User: The target is 3-phosphoglycerate kinase from Pseudomonas, possibly just one domain of it, and the binder is a nanobody. What is the site like?

Target sequence: MKPVAWLIAALLPLAGGAAASARLELQPQPAGAQVELCFAGEDAPLRYELIVELHGPGGVARTRQAGEARGDGCPVITRLGAAPGSLIEARLSWQRQGQAQPAIERRLQL

Starting nanobody: QVQLQESGGGLVQPGGSLRLSCAASGFTFSDYSMYWVRQAPEKGLEWVSTITFITGIPYYKDSVKGRFTVSRDNAKNTLYLQMNSLKPEDAAQYYCARDTDGGNNDIYRGQGTQVTVSS

Here is the predicted structure of the unmutated complex.
């Protein structure tokens, strides 16, 4: 009969802080929207690329912002002017310590 | 390098249908909204349709709404335009396009495919 000790050793909680996480938000504003990219969690090297497109009656505006960040912070806070009925689509591609993370996608219909 | 190759054009009678395809390579297709533009002889480029890069929301020039359907297959790096109820005024060289990343009105486009509508 094997003792329960190896089950306890196999189930010991792993110590560690929360891994870095990302939050991408599109919030309606008067005459447009605000785009906000924030990171939170353990202080670790991050790389990101944020693509934002605004589709409106006058056509398309596209931006691509790439950079480096660590742990907590909001490296992108951008206000966009937009007509009623405009569509905003945004995609975050990001890495934590060189490891690709799942992309984050957001859509806002104004 | 960005490459776009249109196909599927041809000769149809008024009221007929064609399906255009655009094979894309040399870039991450799913990161870009895609466009169909067209050019009739001695005319400028005319925007026809857009499909957005995340959710695939289509936009159409008013004169083609209800007759044309844009779609994309990101797994195949392919853009499509289904054209129904074709009219003589739809006859043109059709191009698929994407914007450059420079924030201007320059575009990448292919060689195009000819659509001819004869009565």
């Amino acid at each position: 009969m094997k003792p329960v000790a190896w089950l306890i050793a196999a189930l010991l909680p792993l110590a560690g802080g929360a891994a870095a996480s990302a939050r991408l938000e599109l919030q309606p504003q008067p005459a447009g929207a605000q785009v906000e990219l924030c990171f939170a969690g353990e202080d670790a090297p991050l790389r990101y690329e944020l693509i934002v497109e605004l589709h409106g009656p006058g056509g398309v505006a596209r931006t691509r912002q790439a950079g480096e960040a660590r742990g907590d912070g909001c490296p992108v806070i951008t206000r966009l002017g937009a007509a009623p009925g405009s569509l905003i689509e945004a995609r975050l591609s990001w890495q934590r310590q060189g490891q690709a993370q799942p992309a984050i996608e957001r859509r806002l219909q104004l | 390098q960005v490459q776009l190759q249109e196909s599927g054009g041809g000769l149809v009678q008024p009221g007929g249908s064609l399906r255009l395809s655009c094979a894309a390579s040399g870039f991450t297709f799913s990161d870009y909204s895609m466009y169909w533009v067209r050019q009739a002889p001695e005319k400028g480029l005319e925007w026809v349709s857009t499909i957005t890069f995340i959710t695939g929301i289509p936009y159409y020039k008013d004169s083609v709404k209800g007759r044309f359907t844009v779609s994309r297959d990101n797994a195949k790096n392919t853009l499509y335009l289904q054209m129904n109820s074709l009219k003589p005024e739809d006859a043109a060289q059709y191009y698929c396009a994407r914007d450059t990343d420079g924030g201007n009105n320059d575009i990448y486009r292919g060689q195009g495919t000819q659509v001819t509508v004869s009565s």

Expert: The site lies on beta strands. It mixes charged target residues, including E49, E53, E89, R62, R64, R91 and R107, with H55 and the hydrophobic I51, V60 and L87. Numbering is sequential along each chain and follows no antibody scheme. All structures and outcomes here are computed, not measured, with each effect drawn from a comparison of predicted interfaces.

User: With the starting nanobody as the baseline, what does T52K do?

Expert: It is predicted to diminish binding sharply. In CDR2, T52 rests against target H55 and hydrogen-bonds to target E89. The lysine mutant cannot be placed reliably, which suggests that the long side chain does not fit, despite the acid nearby.

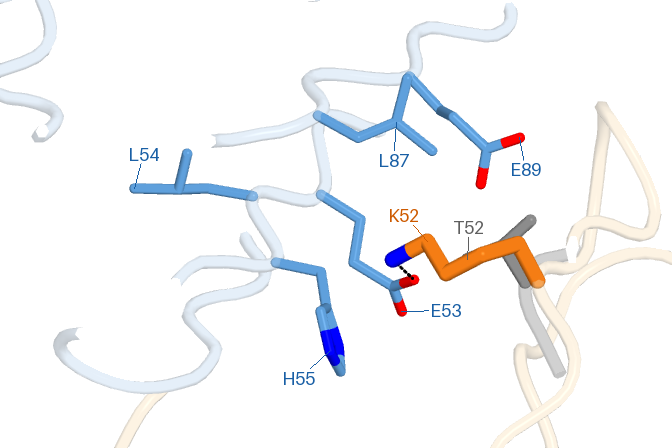
T52K near target E53, H55 and E89, with the old side chain gray, the new one orange and target residues blue. These views use one predicted model apiece and draw its polar contacts as dashes; a bond that most other predictions lack is treated as absent in the text.

User: What about G56N+G102N?

Expert: This mutant ranks higher and becomes the baseline. Position 56 in CDR2 only grazes target E89 before and after, and position 102 in CDR3 has no lasting contact in either form. The contacts do not explain the gain, and neither mutation can be credited alone.

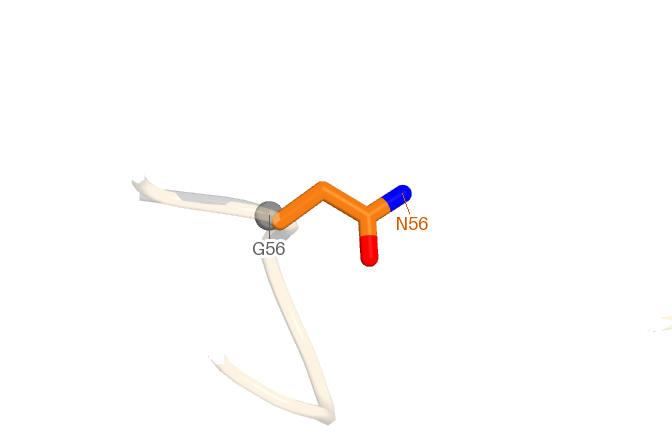
G56N, with no target residue close enough to draw.

User: How does I54E+I57M+G103Q fare?

Expert: Predicted binding is greatly reduced, and the binding mode becomes uncertain. Binder I54 nestles against target E89, A90, R91 and E105, binder I57 leans on target L87, and binder G103 has no regular partner. A glutamate beside two target acids may be repelled, though the three mutations are not separated.

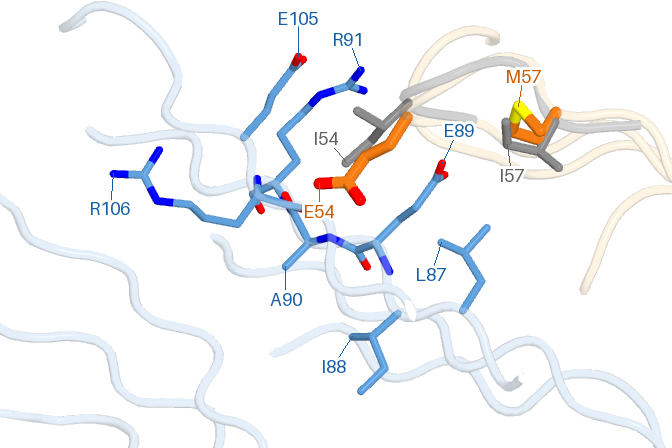
I54E and I57M laid onto the baseline pose, near target L87, E89, R91 and E105.

User: And S33G, in CDR1?

Expert: That is expected to hurt. Serine hydrogen-bonds to target E53 and H55, whereas glycine offers only a backbone bond to E53. Elsewhere, binder G103 gains a backbone bond to target R62 and binder T55 leaves target R107, among other shifts. The gains apparently do not make up for the missing hydroxyl.

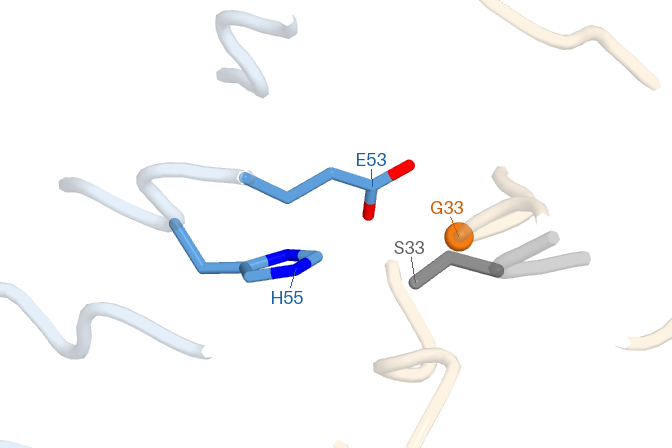
S33G beside target E53 and H55.

User: What happens with S30W?

Expert: The mutant ranks lower. This CDR1 position keeps its backbone hydrogen bond to target R91, and the tryptophan also lies against that arginine. The added contact brings no benefit, and the reason for the drop is unclear.

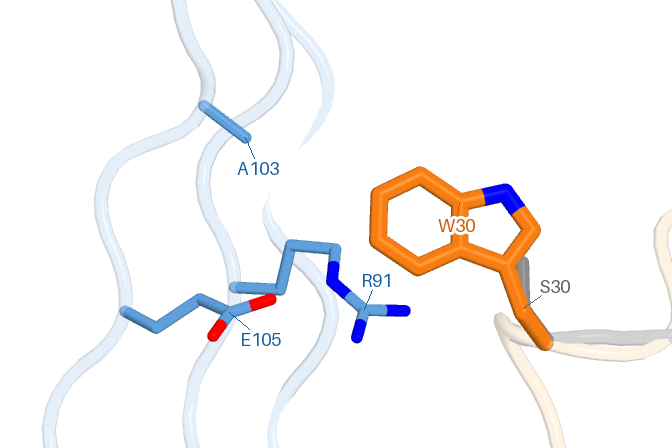
S30W with target R91, A103 and E105.

User: What is the prediction for F53R+N104W?

Expert: It is computed to be highly unfavorable, with no dependable placement. Binder F53 in CDR2 sits among target I51, E53, E89 and R91, and its backbone bonds to E89. Binder N104 in CDR3 has no stable contact, so replacing the ring with a charge is the likelier cause.

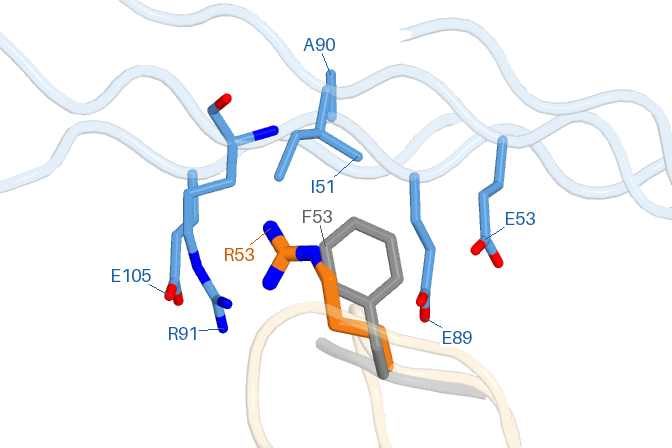
F53R laid onto the baseline pose, among target I51, E53, E89 and R91.

User: How about I54Y?

Expert: Predicted binding falls steeply. The isoleucine fits against target E89, A90, R91 and E105 while its backbone bonds to E89, but tyrosine yields no convincing complex. The ring is probably too large or the wrong shape for this space.

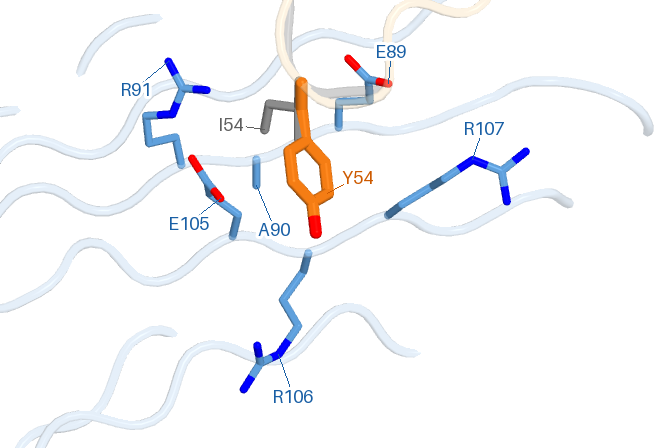
I54Y near target E89, A90, R91 and E105.

User: What does F53K do?

Expert: It ranks far lower, and the nanobody's position can no longer be trusted. Here a mutation at binder position 53 is enough by itself. Phenylalanine likely covers target I51 and the nonpolar stems of the surrounding charged residues in a way a flexible cation cannot.

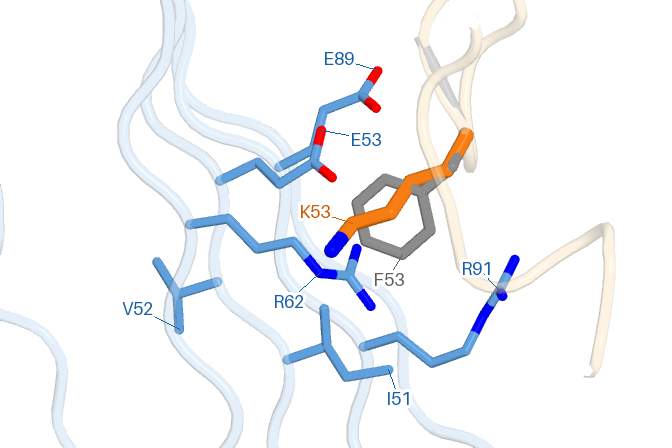
F53K laid onto the baseline pose, near target I51, E53, E89 and R91.

User: And T55H?

Expert: It is predicted to diminish binding greatly. In CDR2, T55 bonds to target E89 through both backbone and hydroxyl, and touches target R107. The mutant docks differently, with its histidine only brushing target E53, E89, R91 and E105. A ring seems unable to stand in for the small hydroxyl side chain.

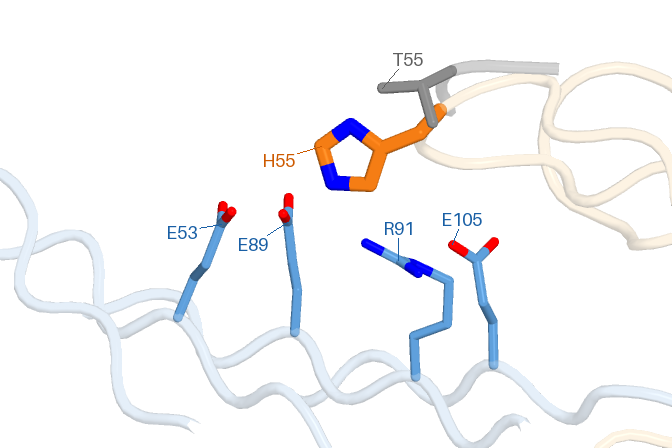
T55H with the old binder laid onto the new pose, near target E53, E89, R91 and E105.

User: What comes of I54F+T55N?

Expert: The pair is expected to hurt badly. Both original residues hydrogen-bond to target E89, and the mutant has no well-defined pose. This echoes the aromatic swap in I54Y, although losing the binder's hydroxyl at 55 could matter too.

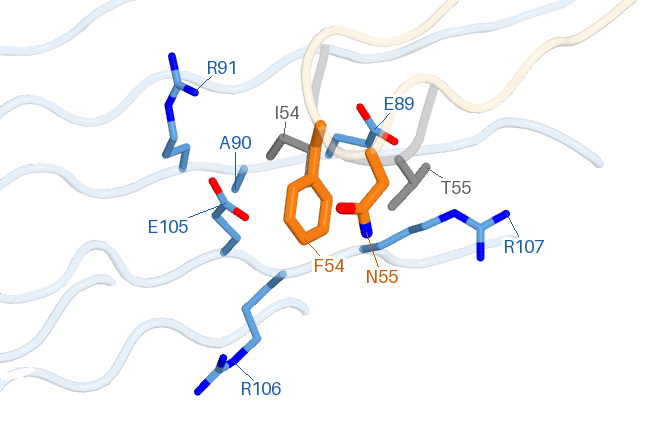
I54F and T55N near target E89, R91, E105 and R107.

User: What about D99R, in CDR3?

Expert: Predicted binding is improved, and this mutant is the new baseline. Aspartate hardly reaches target V60, while arginine lies along it and hydrogen-bonds to its backbone. Binder D101 also settles against target R64, though binder Y35 loses touch with V60. Arginine's length and hydrogen-bond donors plausibly account for the gain.

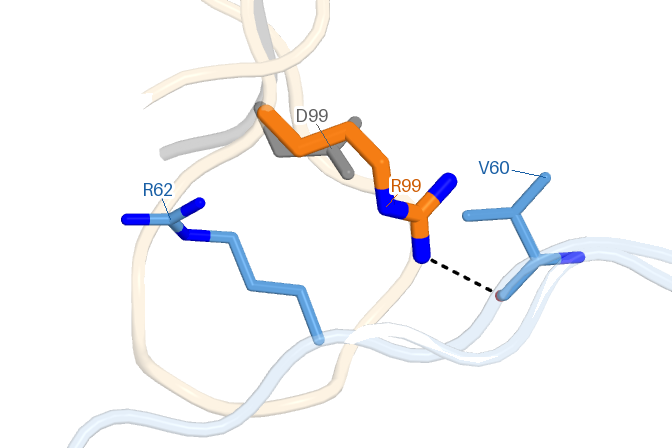
D99R beside target V60 and R62.

User: How does D31G compare?

Expert: It ranks far below the baseline. In CDR1, D31 forms a salt bridge with target R91, contacts target I51 and bonds through its backbone to target R62. Glycine keeps only the backbone bond. The lost contacts seem to outweigh both the relief of a like charge near target E49 and the return of binder Y35 to target V60.

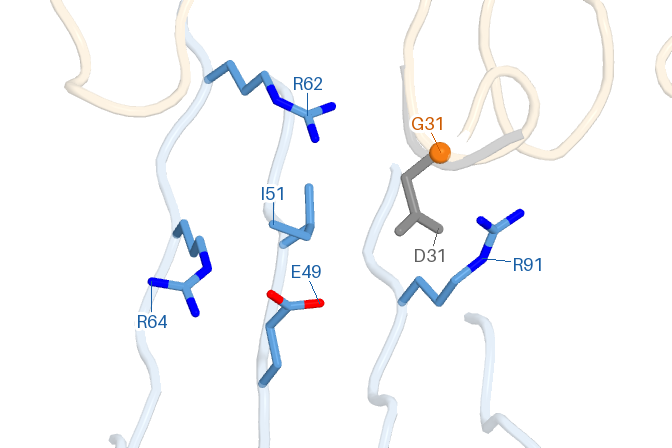
D31G with target E49, I51, R62 and R91.

User: And D31K+Y59F+R99E?

Expert: This combination is computed to be strongly unfavorable. Binder K31 trades the salt bridge with target R91 for one with E49. Binder F59 keeps target H55 and adds L87, while binder E99 still touches target V60 but loses the hydrogen bond. Packing of binder F53 on target E89 and of binder D101 on target R64 also goes. Either charge reversal could be responsible, but no mutation is isolated.

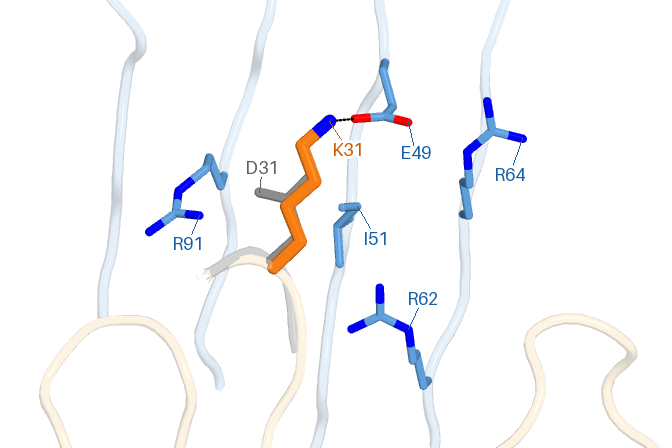
D31K with target E49, I51, R62 and R91.

User: What does G103D do?

Expert: Predicted binding is essentially unchanged, so the baseline stays. In that baseline, G103 of CDR3 shares a main-chain hydrogen bond with target R62, whereas aspartate makes no persistent contact. That bond appears dispensable.

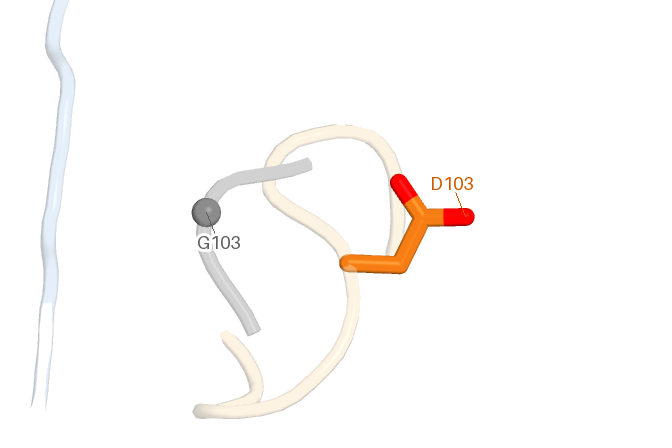
G103D with the old binder laid onto the new pose and no target residue close enough to draw.

User: How about I57T+T100G+I107D?

Expert: It ranks about level and is not carried forward. Binder position 57 still meets target L87, position 100 still skims target R62, and binder position 107 remains without a steady partner. New hydrogen bonds join binder S33 to target E53 and binder N102 to target R64, while binder Y59 parts from target H55. These shifts may cancel out.

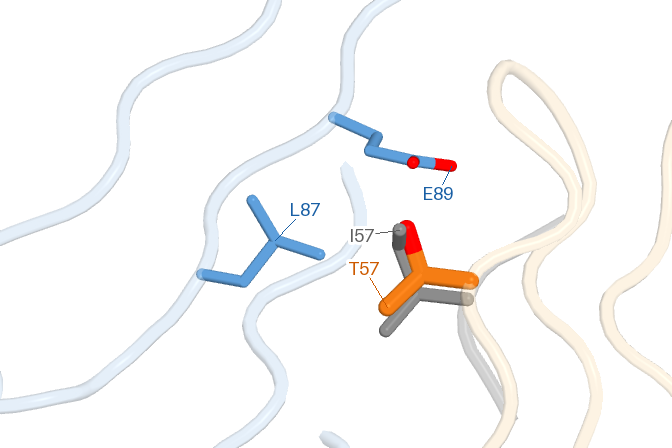
I57T beside target L87 and E89.

User: And T55S+I57T+T100G?

Expert: This mutant is predicted to boost binding and becomes the baseline. Binder S55 keeps its bonds to target E89, binder T57 stays against target L87, and both now hydrogen-bond to target R107. Binder G100 remains marginal, while binder N102 gains bonds to the backbone of target R62 and R64. The small hydroxyl pair may suit R107. Comparison with the previous mutant points toward T55S, but that one also carries I107D, so the credit is uncertain.

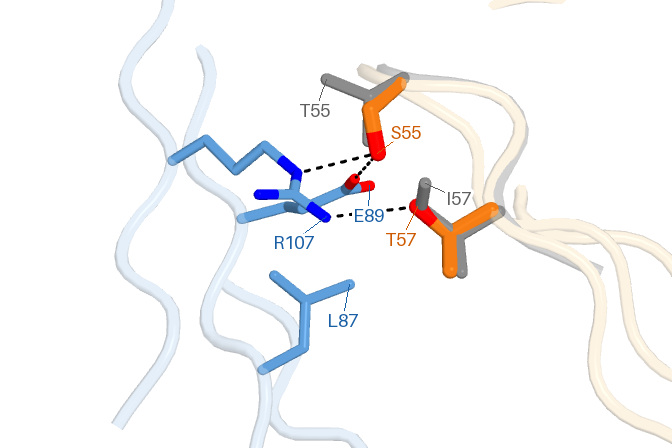
T55S and I57T with target L87, E89 and R107.

User: What does T52K do on this baseline?

Expert: Predicted binding is again drastically reduced. Threonine still contacts target H55 and bonds to target E89, and lysine again leaves no credible complex. The changes elsewhere apparently make no room for it.

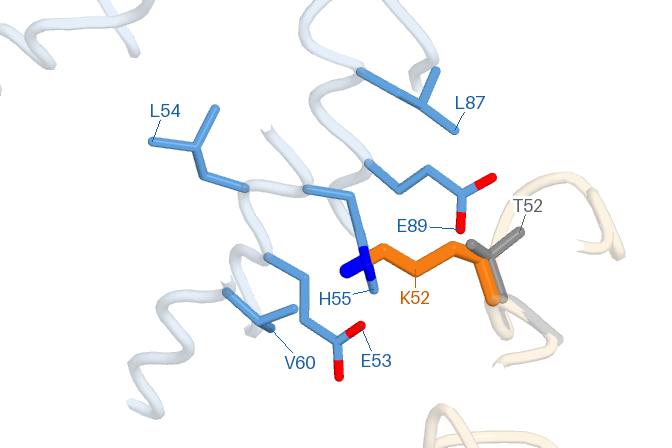
T52K laid onto the baseline pose, near target E53, H55, L87 and E89.

User: What about S33I?

Expert: It is expected to hurt severely, and its pose is unresolved. Isoleucine lacks the hydroxyl that bonds to target E53 and H55, and it adds branched, nonpolar bulk. Crowding may explain why the penalty is larger than for glycine, although the baselines differ.

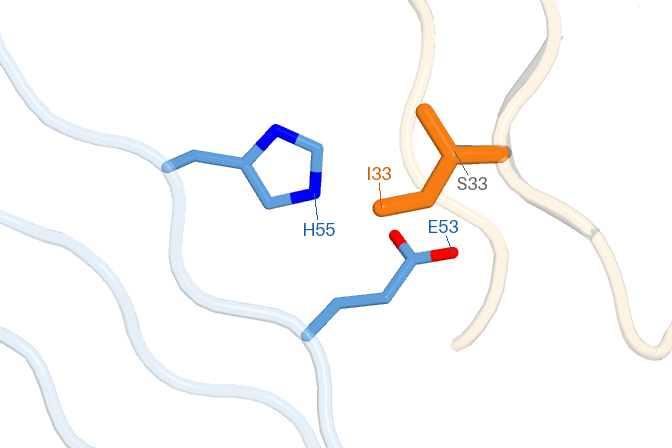
S33I laid onto the baseline pose, beside target E53 and H55.

User: Which design is best overall?

Expert: It is the one carrying T55S+G56N+I57T+D99R+T100G+G102N, which ranks far higher than the start and has a confidently predicted interface.

Its sequence: QVQLQESGGGLVQPGGSLRLSCAASGFTFSDYSMYWVRQAPEKGLEWVSTITFISNTPYYKDSVKGRFTVSRDNAKNTLYLQMNSLKPEDAAQYYCARRGDNGNNDIYRGQGTQVTVSS

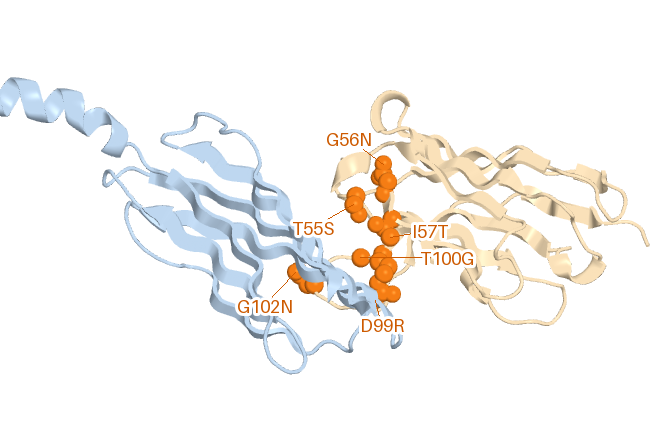
The whole final complex, with the target pale blue, the binder pale orange and the side chains that differ from the start as orange spheres.

User: What does this target want from a binder?

Expert: The predictions favor a CDR2 fitted closely around target E89. That means a small polar T52, an aromatic F53, an aliphatic I54 and a small hydroxyl side chain at 55. In the best design, binder S55 and T57 also bond to target R107. In CDR1, they favor an acidic D31 to pair with target R91, and S33 to bond with target E53 and H55.

CDR3 looks more tolerant. Its D101 forms a salt bridge with target R62, and its N102 bonds to the target backbone. Arginine is favored over aspartate at binder position 99, although its contact with target V60 is not among those in the best design.

On the binder, the predictions argue against lysine at 52, positive charge at 53, rings at 54 or 55, tryptophan at 30, and removing the acid at 31 or the hydroxyl at 33. Although the site is rich in charges, a complementary charge does not seem to be enough unless the side chain also fits.